Mutational analysis of a minibinder against a DUF569 domain-containing protein

The target was a DUF569 domain-containing protein from rosids.

Target sequence: MEFFHKAKAVRLRSHHDKYLLADDDEESVLQDRNGSSKSAKWWVEPVPGSDSIIRLKSSYGKYLTASNHPFLLGMTGRKVLQTLPRRLDSSVEWEPVREGTQIKLRTRYGNFLRANGGLPQTL

Starting binder sequence: GEEEQEEEILREFLKELALRIKSAESMGYEVKSAEWEFFPAFDEDIDEDVFVIRAKLTAKDKNGNIFDNGMTFYFPRKQ

Computed backbone of the complex, before any changes:
């Protein structure tokens, strides 16, 4: 998916007209129908050595991050946040993948970004 | 130049769109529409001139459910 590597930034709209947004608390990520603000704009950084893997940086300078934190005990989904780690590792790396009608973001471990109940998570 | 850059960006987008439609159809979706816009603009957040592609793909699955997804891409525009 080399097309994403050429983009400076993207907005990501799921079905039902909700955009992935970086919250102004500079930590949370959420979904909202208002996709026109800069909080819904994600700067694309290509990962060196890959034709397809990218990082996504918010207007707050923090990266879309697949955390290891479940929302509740016994839930399979893990929180998606924005973070600025001292060293950029695989938790901030996403692969755009064609799946059905969508292009989805996949973690380095094969989990996909989803927004169940308006809560961005990986499953 | 800018005209050559614009042509290449559009060509690559249309190729990606065609691949996405083919992928959806191979998985049993019926593509109902593919809408897109391509235009130059100055982006206040990026603070540069860009080419913008805004796209939405609408498809129906075997059960009749409608799915629509969209993306907006911003590409740097060089002088």
């Amino acid at each position: 998916m080399e097309f994403f590597h050429k983009a400076k930034a993207v907005r990501l709209r799921s079905h039902h007209d909700k955009y992935l947004l970086a919250d102004d608390d500079e930590e949370s990520v959420l979904q909202d129908r208002n996709g026109s603000s800069k909080s819904a704009k994600w700067w694309v950084e290509p990962v060196p050595g890959s034709d397809s893997i990218i990082r996504l940086k918010s207007s707050y300078g923090k990266y879309l991050t697949a955390s290891n934190h479940p929302f509740l005990l016994g839930m399979t989904g893990r929180k998606v946040l924005q973070t600025l780690p001292r060293r950029l590792d695989s938790s901030v790396e996403w692969e755009p993948v064609r799946e059905g009608t969508q292009i989805k973001l996949r973690t380095r471990y094969g989990n996909f970004l989803r927004a169940n109940g308006g809560l961005p998570q990986t499953l | 130049g800018e005209e050559e850059q614009e042509e290449e960006i559009l060509r690559e987008f249309l190729k990606e769109l065609a691949l996405r439609i083919k992928s959806a159809e191979s998985m049993g979706y019926e593509v109902k529409s593919a809408e897109w816009e391509f235009f130059p603009a100055f982006d206040e957040d990026i603070d540069e001139d860009v080419f913008v592609i805004r796209a939405k793909l609408t498809a129906k699955d075997k059960n009749g459910n409608i799915f629509d997804n969209g993306m907006t891409f911003y590409f740097p525009r060089k002088q």

All structures and effects on binding were predicted computationally, and none was measured.

In the p.Asp45Ile + p.Thr72Trp mutant, the binder's predicted hold on the target was far weaker than that of the template (the best design so far, initially the starting binder). Loop residue Ile45 still touched target Lys41 but lacked the aspartate's salt bridge to it, while the bulky Trp72 merely kept threonine's contacts with target Arg11. Either mutation could have been responsible.

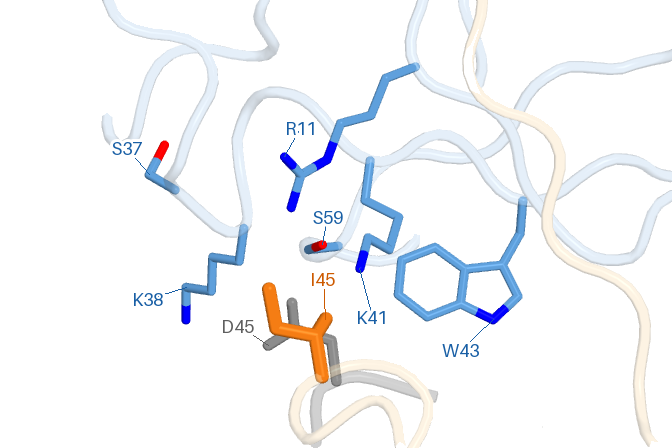
Binder p.Asp45Ile (old side chain gray, new orange) with target Lys38, Lys41 and Trp43 (blue). Only one of the repeated predictions is pictured each time, with dashes for its possible hydrogen bonds; a bond that most other predictions lack is treated as absent in the text.

After p.Glu12Arg + p.Asn69Arg, the computed affinity was far lower. Arg69 in strand 3 remained hydrogen-bonded to target His15 and Thr101. In the helix, however, Arg12 replaced a salt bridge to target Lys6 with a like-charge pairing, a plausible source of the loss despite a new bridge to target Glu2.

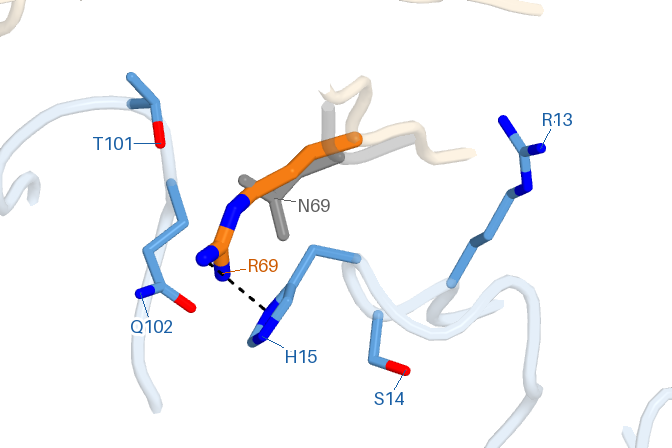
Binder p.Asn69Arg with target His15, Thr101 and Gln102.

Once p.Met71Val was made, the modelled interaction was essentially preserved, and the template was retained. The shorter strand 3 side chain still met target Phe4 and Leu12 and exchanged Ile103 for Val10, apparently an even hydrophobic trade.

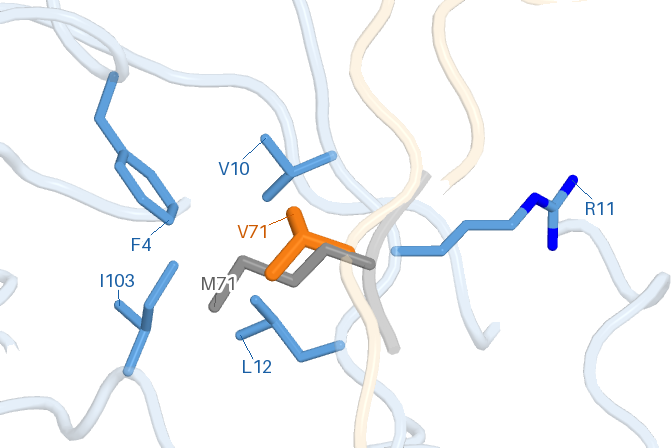
Binder p.Met71Val with target Phe4, Val10, Leu12 and Ile103.

The model predicted that p.Glu16Met + p.Glu48Asp weakened the interface. Helical Met16 gained contact with target Phe3 but gave up the salt bridge to target Arg98, and Asp48 in strand 2 seemed too short to reach target Lys8. Losing these charge pairs probably outweighed the added packing.

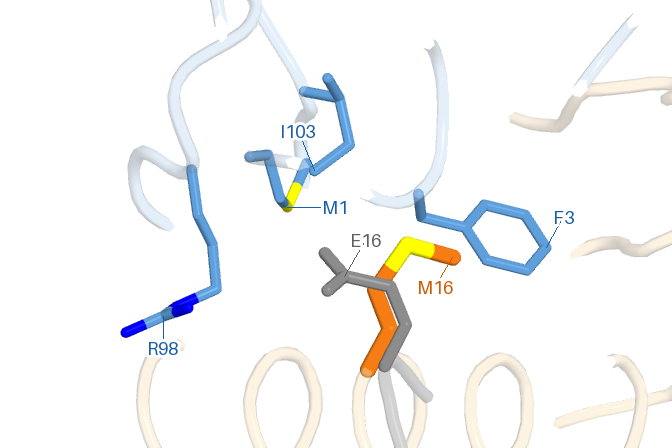
Binder p.Glu16Met with target Met1, Phe3 and Arg98.

The predicted effect of p.Ala24Phe + p.Asp68Glu on binding was a large reduction. Glu68 kept the salt bridge to target Arg13 but approached the like-charged Asp17. Phe24 lay against target Thr101, as alanine had, while binder Phe13 and Leu19 lost their target contacts, suggesting that the ring displaced the helix.

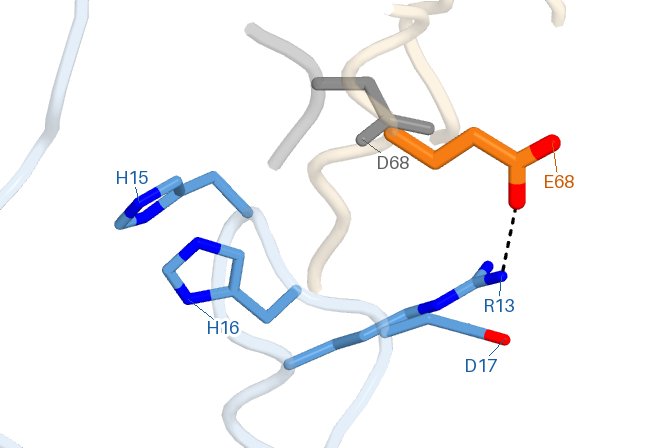
Binder p.Asp68Glu with target Arg13 and Asp17.

With p.Arg54Lys + p.Phe75Leu, predicted binding came out stronger, and this mutant became the template. Neither residue at position 54 engaged the target steadily, and Leu75 in strand 3 touched target Phe3, Lys6 and Ala7 just as phenylalanine had. Binder Glu48 and Pro76 gained packing against target Lys8, but the contacts did not reveal which mutation helped.

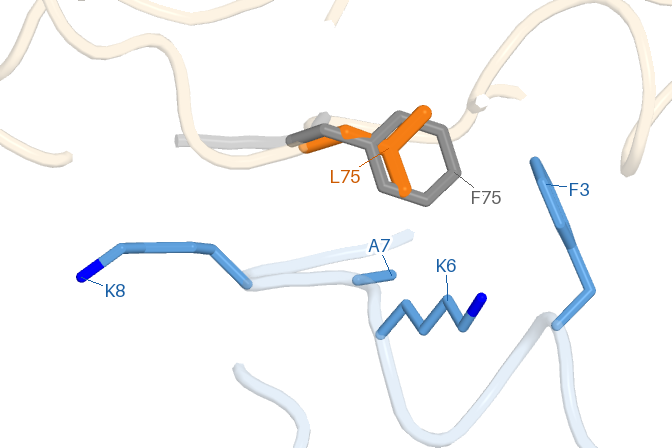
Binder p.Phe75Leu with target Phe3, Lys6, Ala7 and Lys8.

In the p.Met71Val mutant of this new template, the predicted hold on the target was stronger, and the mutation was carried forward. Valine now added target Val10 without surrendering Ile103, and the backbone of binder Ala55 gained a hydrogen bond to target Arg13. Valine suits β-strands, but its earlier neutrality suggested that the benefit depended on the surrounding sequence.

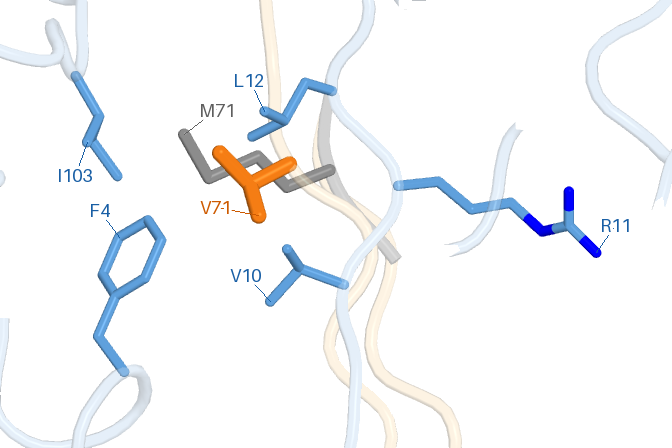
Binder p.Met71Val with target Phe4, Val10, Leu12 and Ile103.

After p.Lys56His + p.Pro76Tyr, the expected affinity was far lower. His56 in strand 2 replaced a like-charge approach to target Arg13 with a hydrogen bond, and Tyr76 still touched target Lys8, so the direct contacts offered no explanation. Removing the rigid proline, or the reduced packing of binder Asp45, may have mattered.

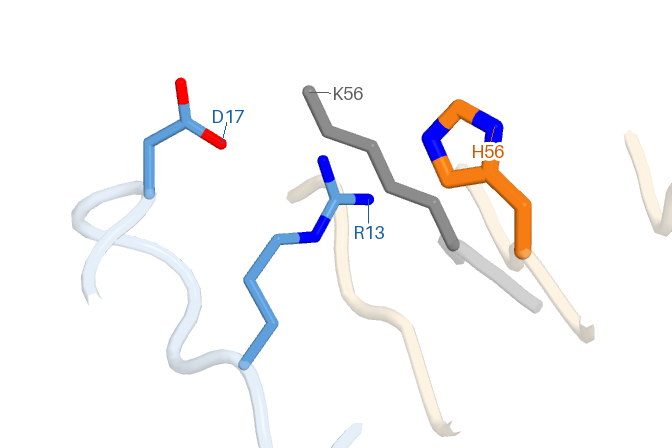
Binder p.Lys56His with target Arg13 and Asp17.

Once p.Asp43Glu + p.Phe67Val was introduced, the modelled interaction was undermined. Glu43 in strand 1 maintained the salt bridge to target Lys41. Phe67 in strand 3 had rested on target Gln102, which valine only grazed, so the smaller side chain may have left that surface poorly covered.

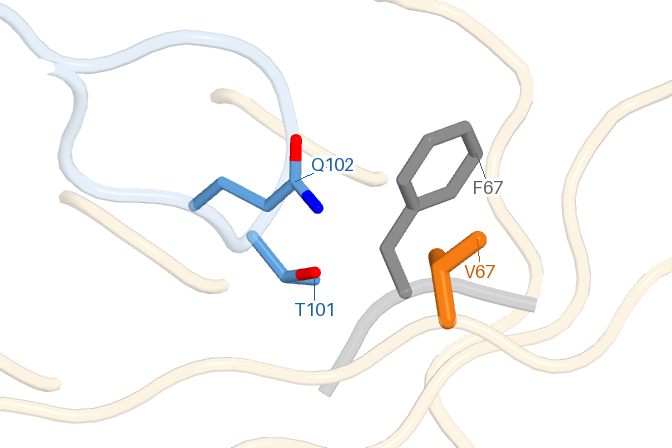
Binder p.Phe67Val with target Thr101 and Gln102.

The model predicted that p.Tyr29Glu + p.Leu75Phe left the interface about as strong, and the template was kept. Loop residue 29 traded packing on target Gly100 for hydrogen bonding to Thr101, while the restored Phe75 had the same partners as leucine. The mutations may have been individually neutral or have offset each other.

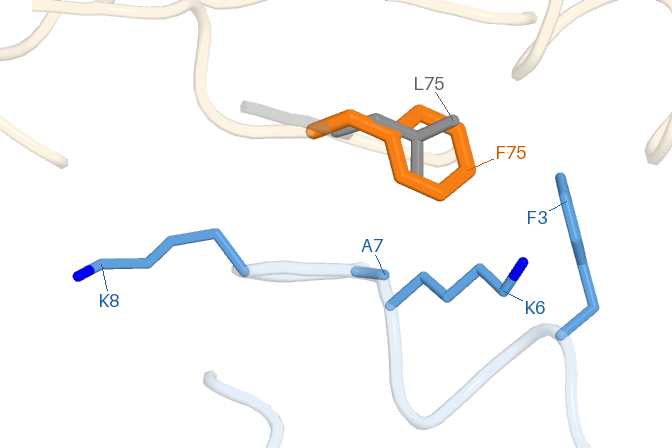
Binder p.Leu75Phe with target Phe3, Lys6, Ala7 and Lys8.

The computed effect of p.Arg20Met + p.Ala41Gly on binding was an improvement, and both mutations entered the template. Helical Met20 gave up arginine's hydrogen bond to the target Thr101 backbone but packed against target Thr101 and Gln102 as well as Arg98 and Ile103. A flexible nonpolar chain plausibly fitted this patch better, although Gly41, which had no steady target contact, could have contributed indirectly.

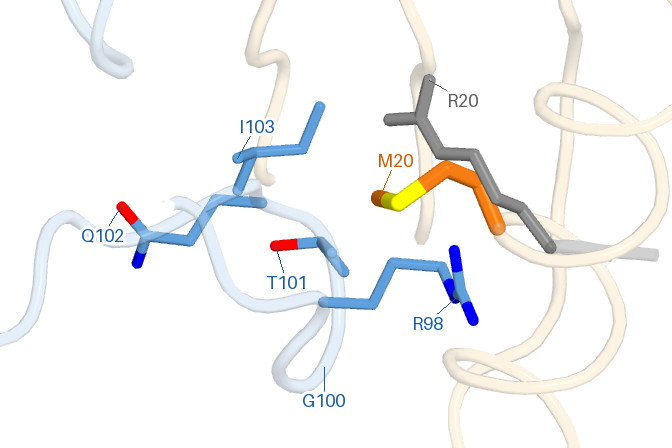
Binder p.Arg20Met with target Arg98, Thr101, Gln102 and Ile103.

In the p.Val71Asp mutant, the predicted hold on the target was far weaker. Aspartate hydrogen-bonded to the backbone of target Arg13 and still touched Leu12, but lost Phe4 and Val10. This single mutation pointed to a high cost for burying a charge against the target's hydrophobic patch.

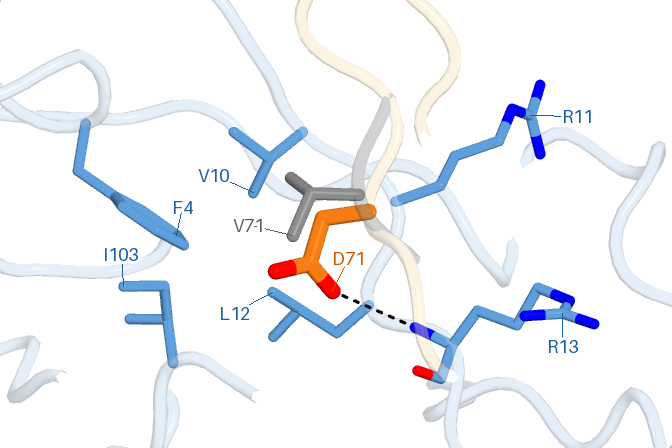
Binder p.Val71Asp with target Phe4, Val10, Leu12 and Arg13.

After p.Leu57Lys + p.Tyr74Glu, the computed affinity was far lower, and the binder could not be placed reliably. In the template, Leu57 touched target Thr101, while Tyr74 paired with the target backbone at Lys8 and Ala9 and lay against Arg11 and Lys41. Charged replacements may have disrupted this packing or the binder's own sheet.

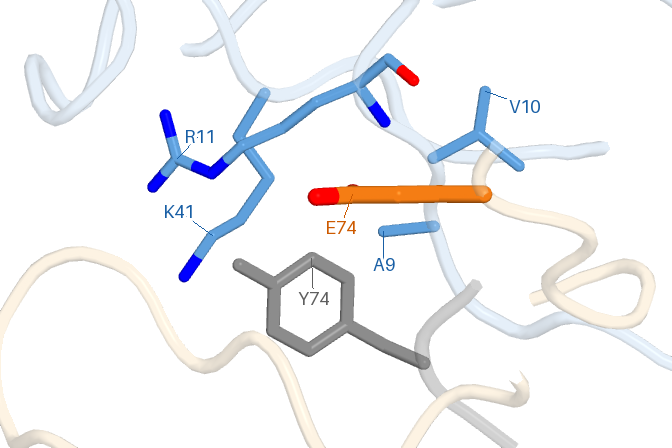
Binder p.Tyr74Glu, superimposed on the template's pose, with target Ala9, Arg11 and Lys41.

Once p.Glu12Asn + p.Gly70Lys was introduced, the modelled interaction was severely undermined. Asn12 stayed against target Phe3 but lost both packing and the salt bridge with target Lys6. Lys70 kept the backbone pairing with target Arg13 and added packing against it, although a positive charge there may also have been unfavorable.

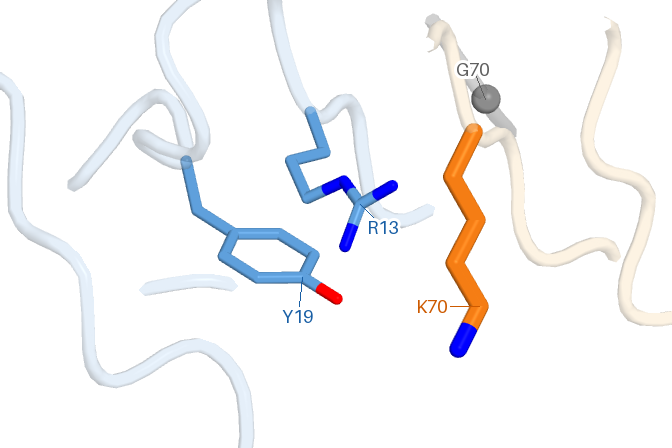
Binder p.Gly70Lys with target Arg13 and Tyr19.

The model predicted that p.Glu12Gln + p.Tyr29Ala greatly weakened the interface. Gln12 offered target Lys6 only a hydrogen bond in place of a salt bridge, and Ala29 scarcely reached the target's Gly100–Thr101 loop, which tyrosine had covered. Both losses could have contributed.

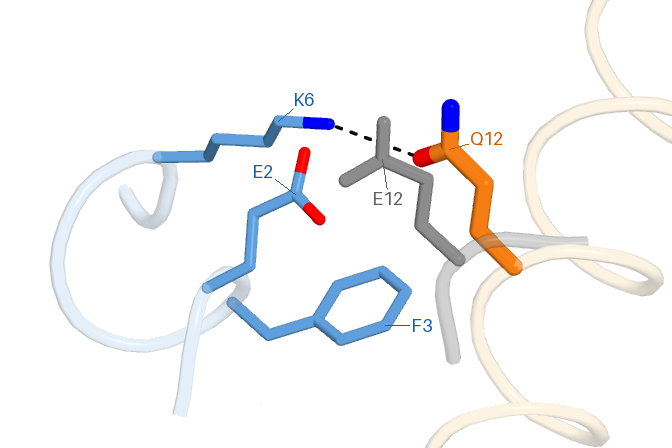
Binder p.Glu12Gln with target Glu2, Phe3 and Lys6.

The expected effect of p.Ile46Gln + p.Leu75Phe on binding was a reduction. Phe75 kept leucine's contacts, whereas the polar Gln46 lost isoleucine's contact with target Trp43, and neighboring binder Asp45 disengaged from target Lys38 and Lys41. Loosening of this binder loop was a likely contributor.

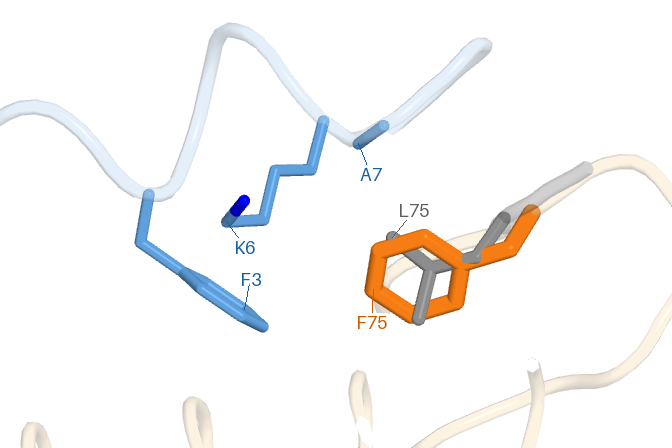
Binder p.Leu75Phe with target Phe3, Lys6 and Ala7.

With p.Ile46Leu + p.Val71Met, predicted binding came out weaker than for the template. Leu46 retained target Trp43 and added Lys8 and Ala9, while Met71 exchanged target Val10 for Ile103. The result agreed with the earlier gain from valine, though a cost from Leu46 could not be excluded.

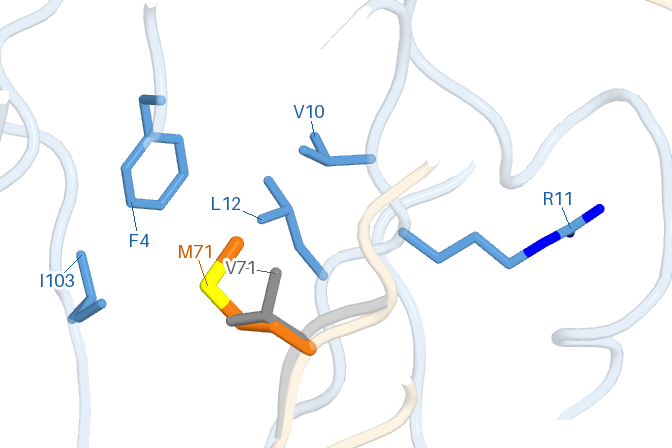
Binder p.Val71Met with target Phe4, Val10, Leu12 and Ile103.

In the p.Ile9Ser + p.Phe73Arg mutant, the predicted hold on the target was far weaker, and no dependable binding mode emerged. Helical Ile9 had only brushed target Phe3, whereas Phe73 in strand 3 had nestled against target Phe3, Phe4 and Val10. A charge in that hydrophobic cluster was the likelier cause, although it was not tested alone.

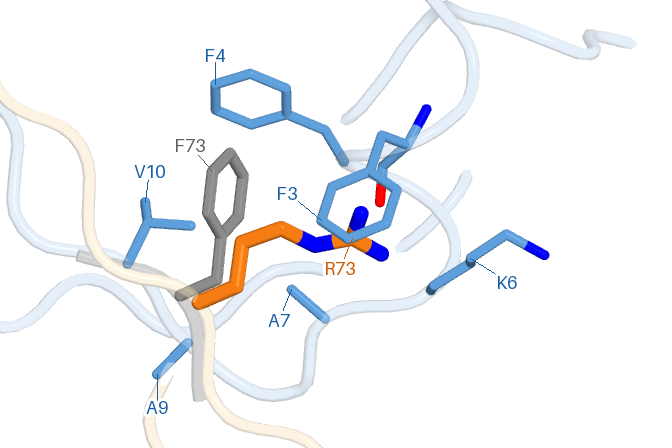
Binder p.Phe73Arg, superimposed on the template's pose, with target Phe3, Phe4 and Val10.

The best design overall carried p.Arg20Met + p.Ala41Gly + p.Arg54Lys + p.Met71Val + p.Phe75Leu. Its interface was modelled with confidence, and it was predicted to bind far better than the starting binder.

Final binder sequence: GEEEQEEEILREFLKELALMIKSAESMGYEVKSAEWEFFPGFDEDIDEDVFVIKAKLTAKDKNGNIFDNGVTFYLPRKQ

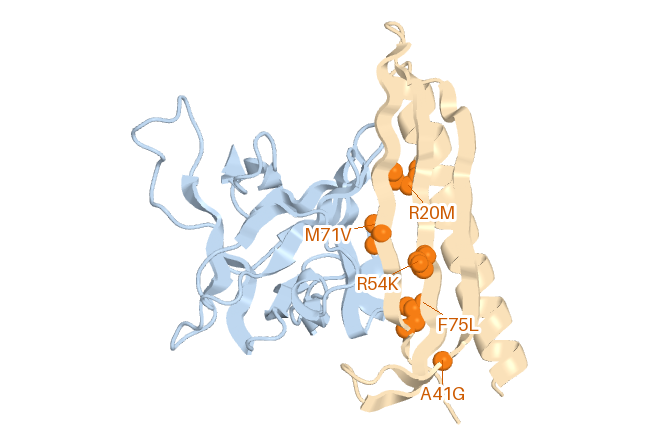
The final complex, with the target pale blue, the binder pale orange and side chains differing from the start as orange spheres.

Taken together, the predictions favored a binder whose strand 3 paired with the target backbone through positions 68, 70, 72 and 74 and presented nonpolar side chains to the patch around target Phe3, Phe4, Val10 and Leu12. The best combination was a compact valine at 71, aromatic residues at 73 and 74, and leucine at 75. On the flanks, they favored binder Met20, a small Ala24 and aromatic Tyr29 and Phe67 against target residues 98–103, with Ile46 on target Trp43. Acidic binder residues at 12, 16, 45 and 48 matched target Lys6, Arg98, Lys41 and Lys8, respectively. Most of these preferences were inferred from paired mutations, and the clearest feature to avoid was an acidic residue at 71. More tentatively, the predictions disfavored charges at 57, 73 or 74, bulky residues at 24, 70, 72 or 76, and removal of the peripheral salt bridges, particularly that of binder Glu12.